The starting design is a 90-residue minibinder modelled against a HAD family hydrolase from Pseudomonadota. It lays a strand alongside one of the target's, with helices packing nearby. All structures and binding outcomes here are in silico predictions, not measurements.

Target: MRLALFDLDNTLLAGDSDHSWGEWLCQRGLVDAAEYQARNDAFYADYVAGKLDVRAYQAFTQAILGRTEMAQLETWHRQFMQEVIEPIVLAKGEALLAEHRAAGDRLVIITATNRFVTGPIAERLGVETLIATECEMRDGRYT

Starting design: MERKLVGQQIFKGRIVIYYYSVLEKREAELGKKIAILEVVNYDAETGEELGSEEFEVEVFPEDEEDEEILFNEENLKKLYQAIQKIKKKQ

The predicted pose of the binder on its target:
Amino acid sequence: MRLALFDLDNTLLAGDSDHSWGEWLCQRGLVDAAEYQARNDAFYADYVAGKLDVRAYQAFTQAILGRTEMAQLETWHRQFMQEVIEPIVLAKGEALLAEHRAAGDRLVIITATNRFVTGPIAERLGVETLIATECEMRDGRYT
Amino acid sequence: MERKLVGQQIFKGRIVIYYYSVLEKREAELGKKIAILEVVNYDAETGEELGSEEFEVEVFPEDEEDEEILFNEENLKKLYQAIQKIKKKQ
């Protein structure tokens, strides 16, 4: 039995899901756009340059999760899926997933992006096993 | 092909070492490769090798994401646990 291990961003998606989430929040006015947009873009630039401060970035992304009710986050993410993610799902990636699924291979998505952003994406792609960065939760809520 | 140490951890009195080696690259639209993930367990007090397991994986990185970013220690631990769950369902 073979594992088929897929990177998510720029492999199954035509873009970066984590940066896109931050951009979407800004476009919807759900965060303080001036500061949030500047930090989100700076982290993305660092990522592209191969010098991302992973700890600083994780703290940045977790902050919005920690101050927002889970039901609201889920509602926002459903809209994000429709507006941003669905248009950038790569047909070649879906075909490859389907080919390996039909062959009986075990599909795994592995990503450096957190589970909140990527969990619904993995579900949309029909991939049961997702290895993503975890954000700390307490009492059913991000901290 | 030479194997690369990509991670290690201490877990329940064991030192767990992860090796990764690329067996072949296939020219496909997504640039896939076939690799071996090897997990070796040592007794943390004596250093004795307790056993090893190997997993053949087909890996689909397009580019731009460094293997180091994807195969970090936390992700390798989760991958090992996920593989064990998959084996139990067989």
């Amino acid at each position: 039995m073979r594992l088929a291990l897929f990177d998510l961003d720029n492999t199954l998606l035509a873009g970066d899901s984590d940066h896109s989430w931050g951009e979407w929040l800004c476009q919807r006015g759900l965060v303080d756009a001036a500061e949030y947009q500047a930090r989100n873009d700076a982290f993305y630039a660092d990522y592209v340059a191969g010098k991302l401060d992973v700890r600083a970035y994780q703290a940045f992304t977790q902050a919005i999760l920690g101050r927002t009710e889970m039901a609201q986050l889920e509602t926002w993410h459903r809209q994000f899926m429709q507006e941003v993610i669905e248009p950038i799902v790569l047909a070649k990636g879906e075909a490859l997933l389907a080919e390996h699924r039909a062959a009986g291979d075990r599909l795994v998505i592995i990503t450096a992006t957190n589970r909140f952003v990527t969990g619904p994406i993995a579900e949309r792609l029909g991939v049961e096993t997702l290895i993503a960065t975890e954000c700390e939760m307490r009492d059913g809520r991000y901290t | 092909m030479e194997r690369k140490l990509v991670g290690q951890q201490i877990f329940k009195g064991r030192i767990v070492i992860y090796y990764y080696s690329v067996l072949e690259k296939r020219e496909a639209e997504l640039g896939k490769k076939i690799a071996i993930l090897e997990v070796v367990n040592y007794d943390a007090e004596t250093g004795e090798e307790l056993g090893s397991e190997e997993f053949e994986v087909e890996v689909f990185p397009e580019d731009e994401e460094d293997e180091e970013i994807l195969f970090n220690e936390e992700n390798l631990k989760k991958l090992y646990q996920a593989i064990q769950k998959i084996k139990k369902k067989q």

The binder's fourth strand pairs through Glu58 and Phe60 with the backbone of target Leu3, Leu5 and Asp7. Its first helix meets target Tyr47 and Ile110, and its second covers target Leu3, Leu5 and Ile131. Each step mutates the baseline, the best binder so far.

## Step 1: Ile86

Is the interaction likely to be reinforced by methionine in place of Ile86? No, it is likely left as is, so the baseline stays. Isoleucine, in the second helix, rests on target Arg106. The longer methionine also reaches target Met1, Leu3 and Thr129, but a salt bridge from binder Lys78 to target Glu134 disappears. More contact need not mean a better design.

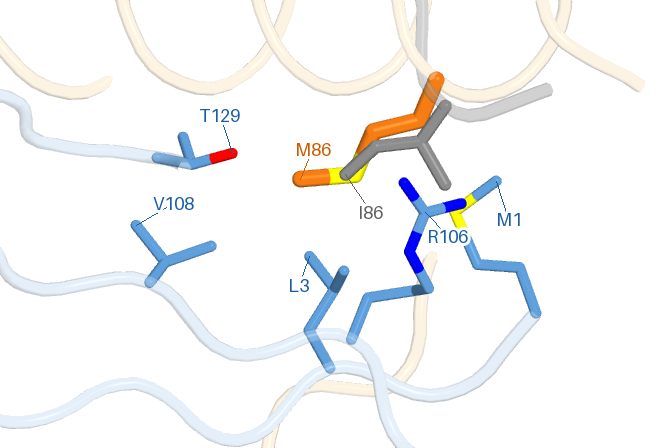
Methionine in place of Ile86 near target Met1, Leu3, Arg106 and Thr129, with the old side chain gray, the new orange and target residues blue. These views use one predicted model apiece and draw its polar contacts as dashes; the text counts only contacts that most of the models share.

## Step 2: Glu65, Leu70, Phe71

Do histidine in place of Glu65, glutamine in place of Leu70 and glutamate in place of Phe71 leave the target bound more firmly? No, far less firmly in the prediction, and no reliable pose emerges. Glu65 hydrogen-bonded to target Tyr47, while Leu70 and Phe71 covered target Ile110. Polar replacements may suit that greasy surface poorly, though no mutation is isolated.

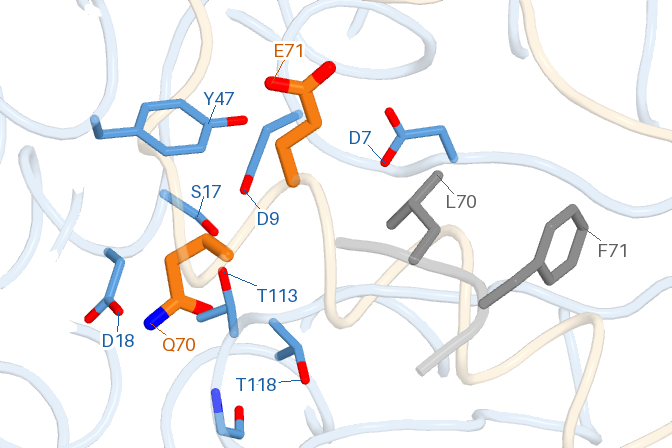
Glutamine and glutamate in place of Leu70 and Phe71, laid onto the earlier pose near target Asp7, Tyr47 and Thr113.

## Step 3: Glu56

Does aspartate in place of Glu56 improve binding, or is it a liability? It improves predicted binding and enters the baseline. Glutamate formed a salt bridge with target Arg2. The shorter aspartate lies against that arginine and gains a backbone hydrogen bond with target Leu3, suggesting that extended strand pairing outweighs the bridge.

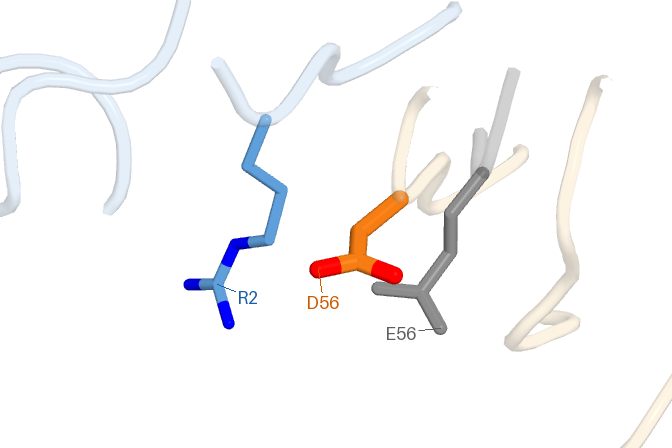
Aspartate in place of Glu56, beside target Arg2.

## Step 4: Phe60, Leu70, Phe71

With leucine in place of Phe60, tyrosine in place of Leu70 and glutamate in place of Phe71, does the binder hold on any differently? Yes, its predicted hold is much weaker, with no dependable placement. The ring that sat against target Phe6, Leu96 and His100 is gone, and a charge replaces the one on target Leu5 and Ile110. Any of the mutations could be responsible.

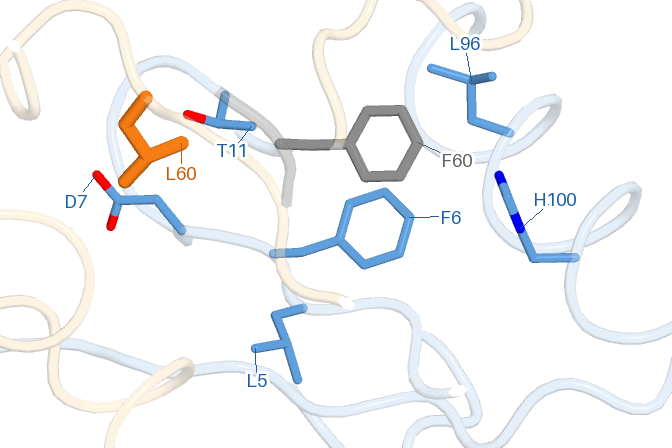
Leucine in place of Phe60, laid onto the earlier pose near target Phe6, Leu96 and His100.

## Step 5: Asp56, Phe60, Pro61

Is the interaction likely to be reinforced by glutamate in place of each of Asp56, Phe60 and Pro61? No, it is likely undermined. The binder sits differently, and none of these glutamates keeps a stable contact. Positions 56 and 60 had both paired with the target's strand, so losing that register is a plausible cause.

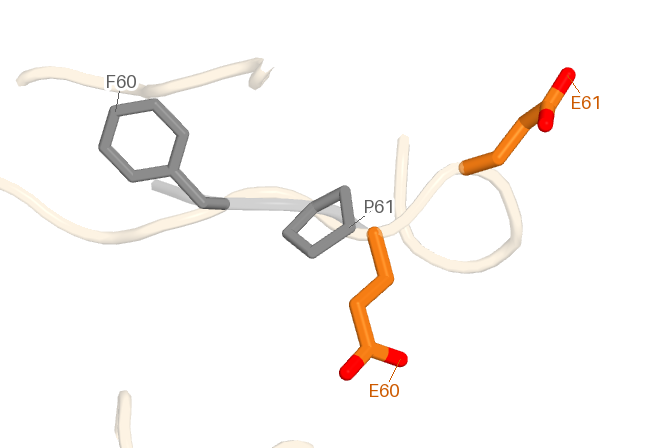
Glutamates in place of Phe60 and Pro61, with the old binder laid onto the new pose and no target residue close enough to draw.

## Step 6: Leu79

Does phenylalanine in place of Leu79 leave the target bound more firmly? No, the model has it bound far less firmly and cannot place the binder with confidence. Leucine fits between the second helix and target Leu5, Val108 and Ile131. Phenylalanine is also hydrophobic, so its bulk and rigid shape are the likelier problem.

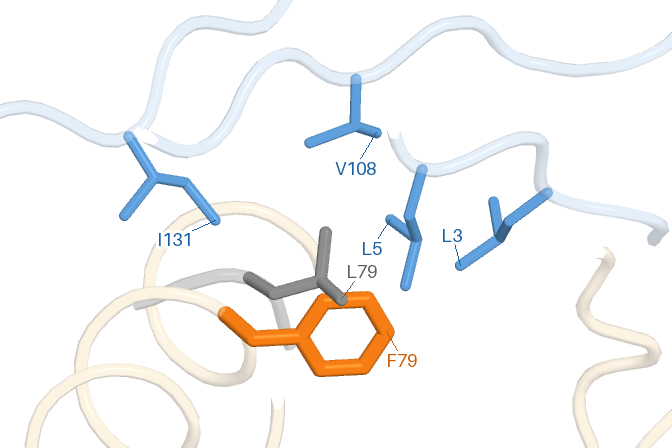
Phenylalanine in place of Leu79, near target Leu5, Val108 and Ile131.

## Step 7: Phe60

Does tyrosine in place of Phe60 help binding or hurt it? It greatly improves predicted binding and is carried forward. Tyrosine keeps the backbone pairing and the packing on target Phe6, Leu96 and His100, and adds a hydrogen bond to His100. The site appears to suit a ring of this size with a polar tip. Binder Glu62 also gains a hydrogen bond to target Asn10.

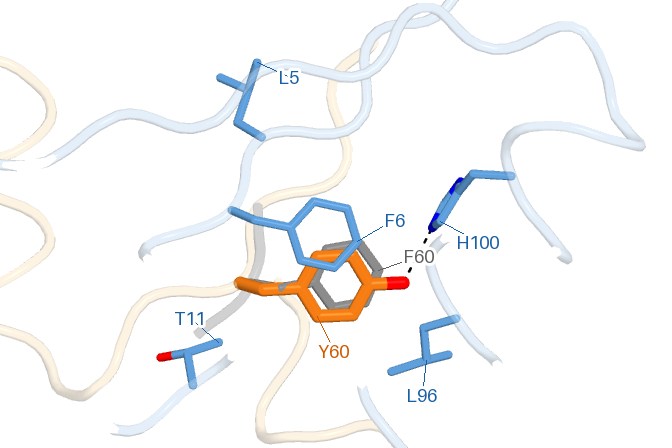
Tyrosine in place of Phe60, among target Phe6, Leu96 and His100.

## Step 8: Val57

If we put proline in place of Val57, does the binder's hold change? Yes, the computed hold falls sharply, and no convincing pose remains. Valine favors strands and rests on target Leu3. Proline lacks an amide hydrogen and restricts the backbone, probably distorting the pairing strand.

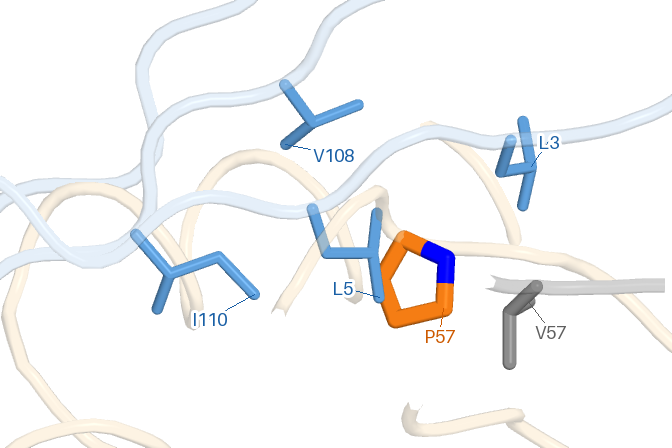
Proline in place of Val57, laid onto the earlier pose near target Leu3 and Leu5.

## Step 9: Glu29, Leu30, Tyr60

Is the interaction likely to be reinforced by glutamine in place of Glu29, alanine in place of Leu30 and tryptophan in place of Tyr60? No, it is likely undermined severely. Tryptophan keeps the pairing and a hydrogen bond to target His100 but stops packing against it. The loop at 29 and 30 lets go of target Lys92 and Leu96. Either loss could matter, so tryptophan alone cannot be blamed.

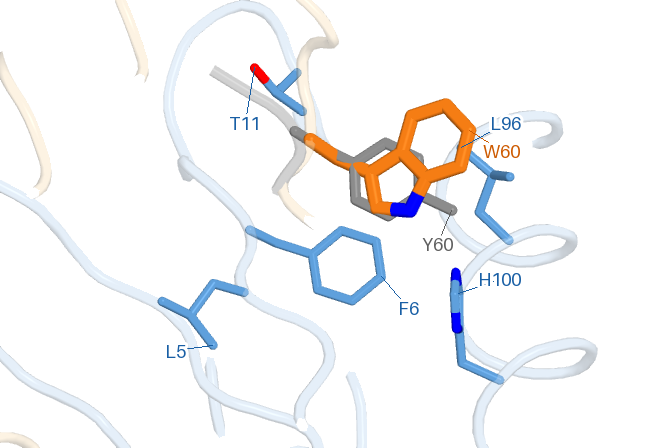
Tryptophan in place of Tyr60, near target Phe6, Leu96 and His100.

## Step 10: Tyr60

Does arginine in place of Tyr60 leave the target bound more firmly? No, far less firmly, as modelled. The pose shifts, and tyrosine's packing and strand pairing give way to a backbone hydrogen bond with target Thr11. A flexible, charged chain seems a poor substitute for the ring in this largely hydrophobic site.

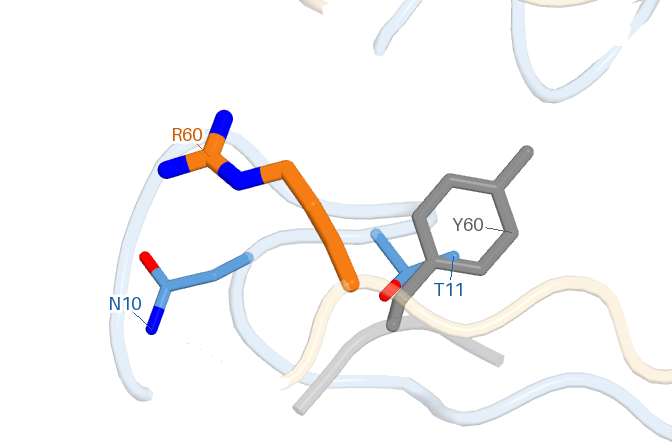
Arginine in place of Tyr60 near target Asn10 and Thr11, with the old binder laid onto the new pose.

## Step 11: Tyr60, Asn75, Lys87

Are leucine in place of Tyr60, phenylalanine in place of Asn75 and aspartate in place of Lys87 an improvement or a liability? Together they are a large predicted liability, leaving no trustworthy pose. The ring at 60 goes, bulk arrives where Asn75 met target Ile110 and Ile131, and the lysine lying on target Met1 becomes a short acid. Their effects cannot be separated.

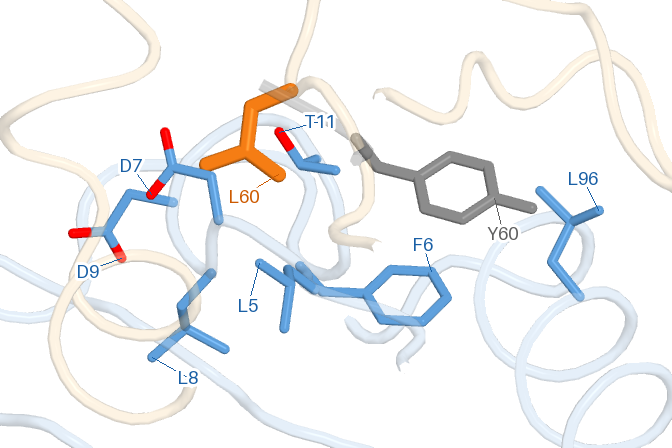
Leucine in place of Tyr60, laid onto the earlier pose near target Phe6 and Leu96.

## Step 12: Glu58, Pro61, Asp66

With threonine in place of Glu58, alanine in place of Pro61 and lysine in place of Asp66, does the binder hold on differently? Yes, it is expected to hold on better, and all three join the baseline. Threonine, a good strand former, gives up the salt bridge to target Arg2 but keeps the pairing. Alanine, like proline, only grazes the target. Lysine removes a negative charge near target Asp7 and hydrogen-bonds to target Tyr47. The gain belongs to the set.

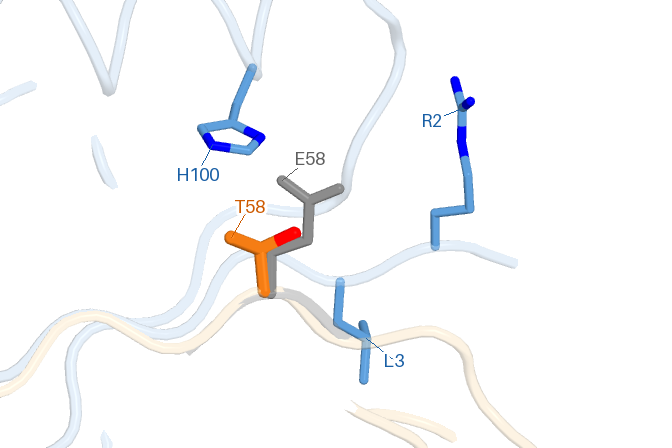
Threonine in place of Glu58, near target Arg2, Leu3 and His100.

## Step 13: Glu29, Leu30, Thr58

Is the interaction likely to be reinforced by tyrosine in place of Glu29, phenylalanine in place of Leu30 and glutamate in place of Thr58? No, it is likely undermined. The rings add packing on target Lys92 and Leu90, and the salt bridge to target Arg2 returns. However, binder Ala28 loses its backbone hydrogen bond to Lys92, perhaps because the bulkier loop sits differently.

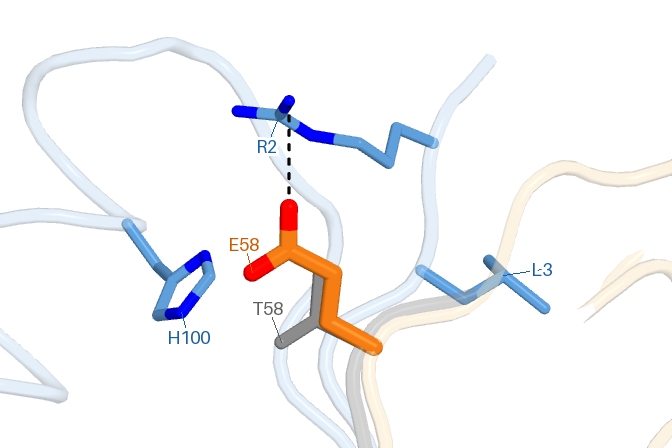
Glutamate in place of Thr58, near target Arg2, Leu3 and His100.

## Step 14: Glu62

Does lysine in place of Glu62 leave the target bound more firmly? No, about as firmly in the prediction, so glutamate stays. By now this loop residue only brushes target Asn10 and Thr11, and lysine settles against Asn10. Tolerating a charge reversal suggests a peripheral position.

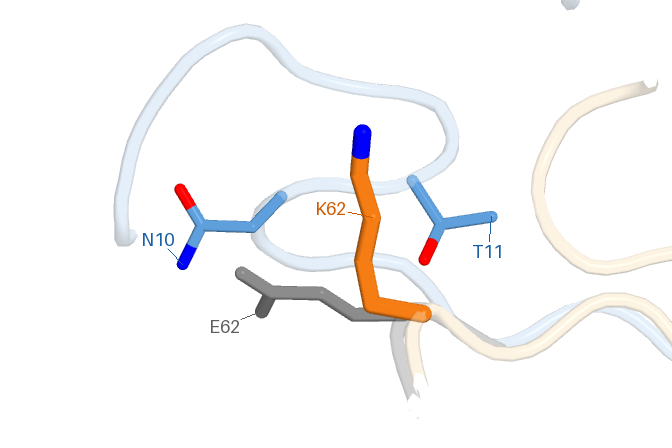
Lysine in place of Glu62, near target Asn10 and Thr11.

## Step 15: Leu70

Does glutamate in place of Leu70 improve binding, or is it a liability? It is a predicted liability. Leucine lies against target Asp7 and Ile110. Glutamate still reaches Ile110 and adds target Thr111, but brings its negative charge close to Asp7, where repulsion is likely.

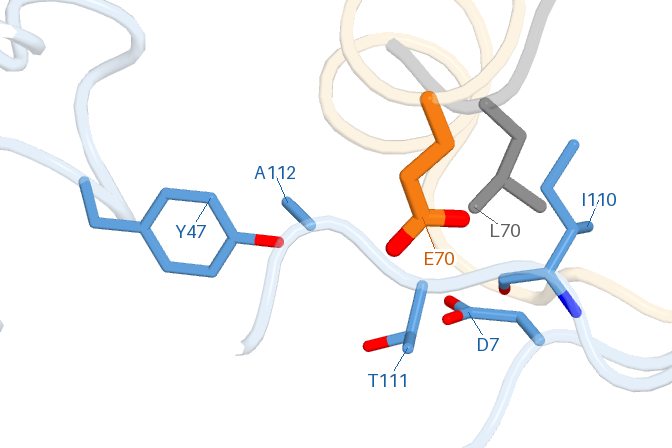
Glutamate in place of Leu70, near target Asp7, Ile110 and Thr111.

## Step 16: Asp56

If we put tryptophan in place of Asp56, does the binder hold on any differently? Yes, it loses hold in the model. The backbone hydrogen bond with target Leu3 persists, and the large ring finds no packing partner on the target. The contacts do not explain the decline.

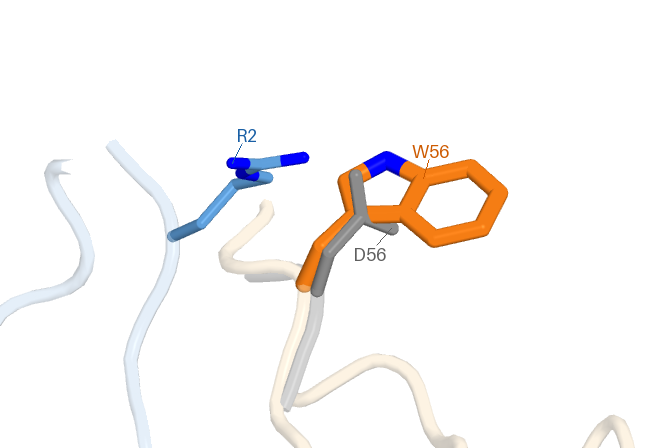
Tryptophan in place of Asp56, beside target Arg2.

## Step 17: Thr58

Is the interaction likely to be reinforced by tyrosine in place of Thr58? No, it is likely undermined. Tyrosine keeps the pairing and adds packing on target Arg2 and Ala4, but binder Lys78 and Ile86 lose contacts with target Ala132 and Met1. The ring may nudge the second helix out of position.

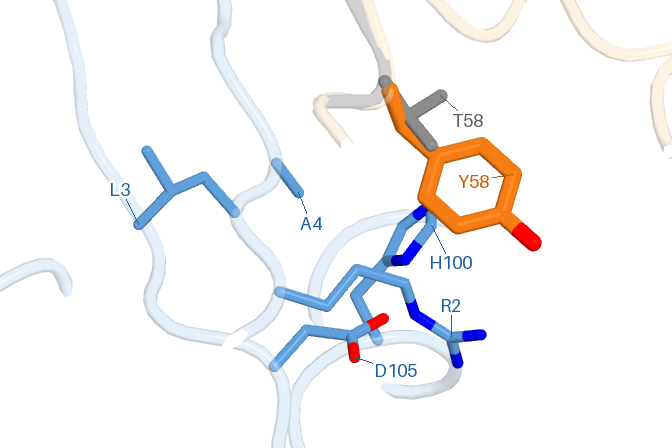
Tyrosine in place of Thr58, near target Arg2, Ala4 and His100.

## What this target wants

The best design comes from step 12 and carries Asp56, Thr58, Tyr60, Ala61 and Lys66. Its interface is confidently modelled, and its predicted binding is far better than the start's.

Final design: MERKLVGQQIFKGRIVIYYYSVLEKREAELGKKIAILEVVNYDAETGEELGSEEFDVTVYAEDEEKEEILFNEENLKKLYQAIQKIKKKQ

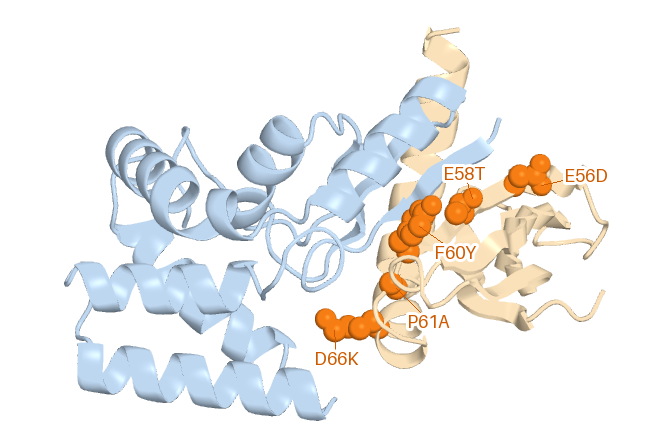
The final complex, with the target pale blue, the binder pale orange and side chains that differ from the start as orange spheres.

The predictions favor an unbroken binder strand from 56 to 60, paired with target Leu3, Leu5 and Asp7. They prefer compact residues at 56 and 58, even without salt bridges to target Arg2, and valine at 57. Tyrosine at 60 gives the clearest gain, packing on target Phe6 and Leu96 while hydrogen-bonding to His100.

Around that strand, the favored design keeps Leu30 on target Leu96, Leu70 on target Ile110, Phe71 on target Leu5, and Leu79 against target Leu5, Val108 and Ile131. Lys66 reaches target Tyr47, though it is never tested alone. Positions 62 and 86 tolerate the substitutions tried.

The predictions argue against proline at 57, large rings at 56, 58 or 79, nonaromatic residues at 60, and an acid at 70 beside target Asp7.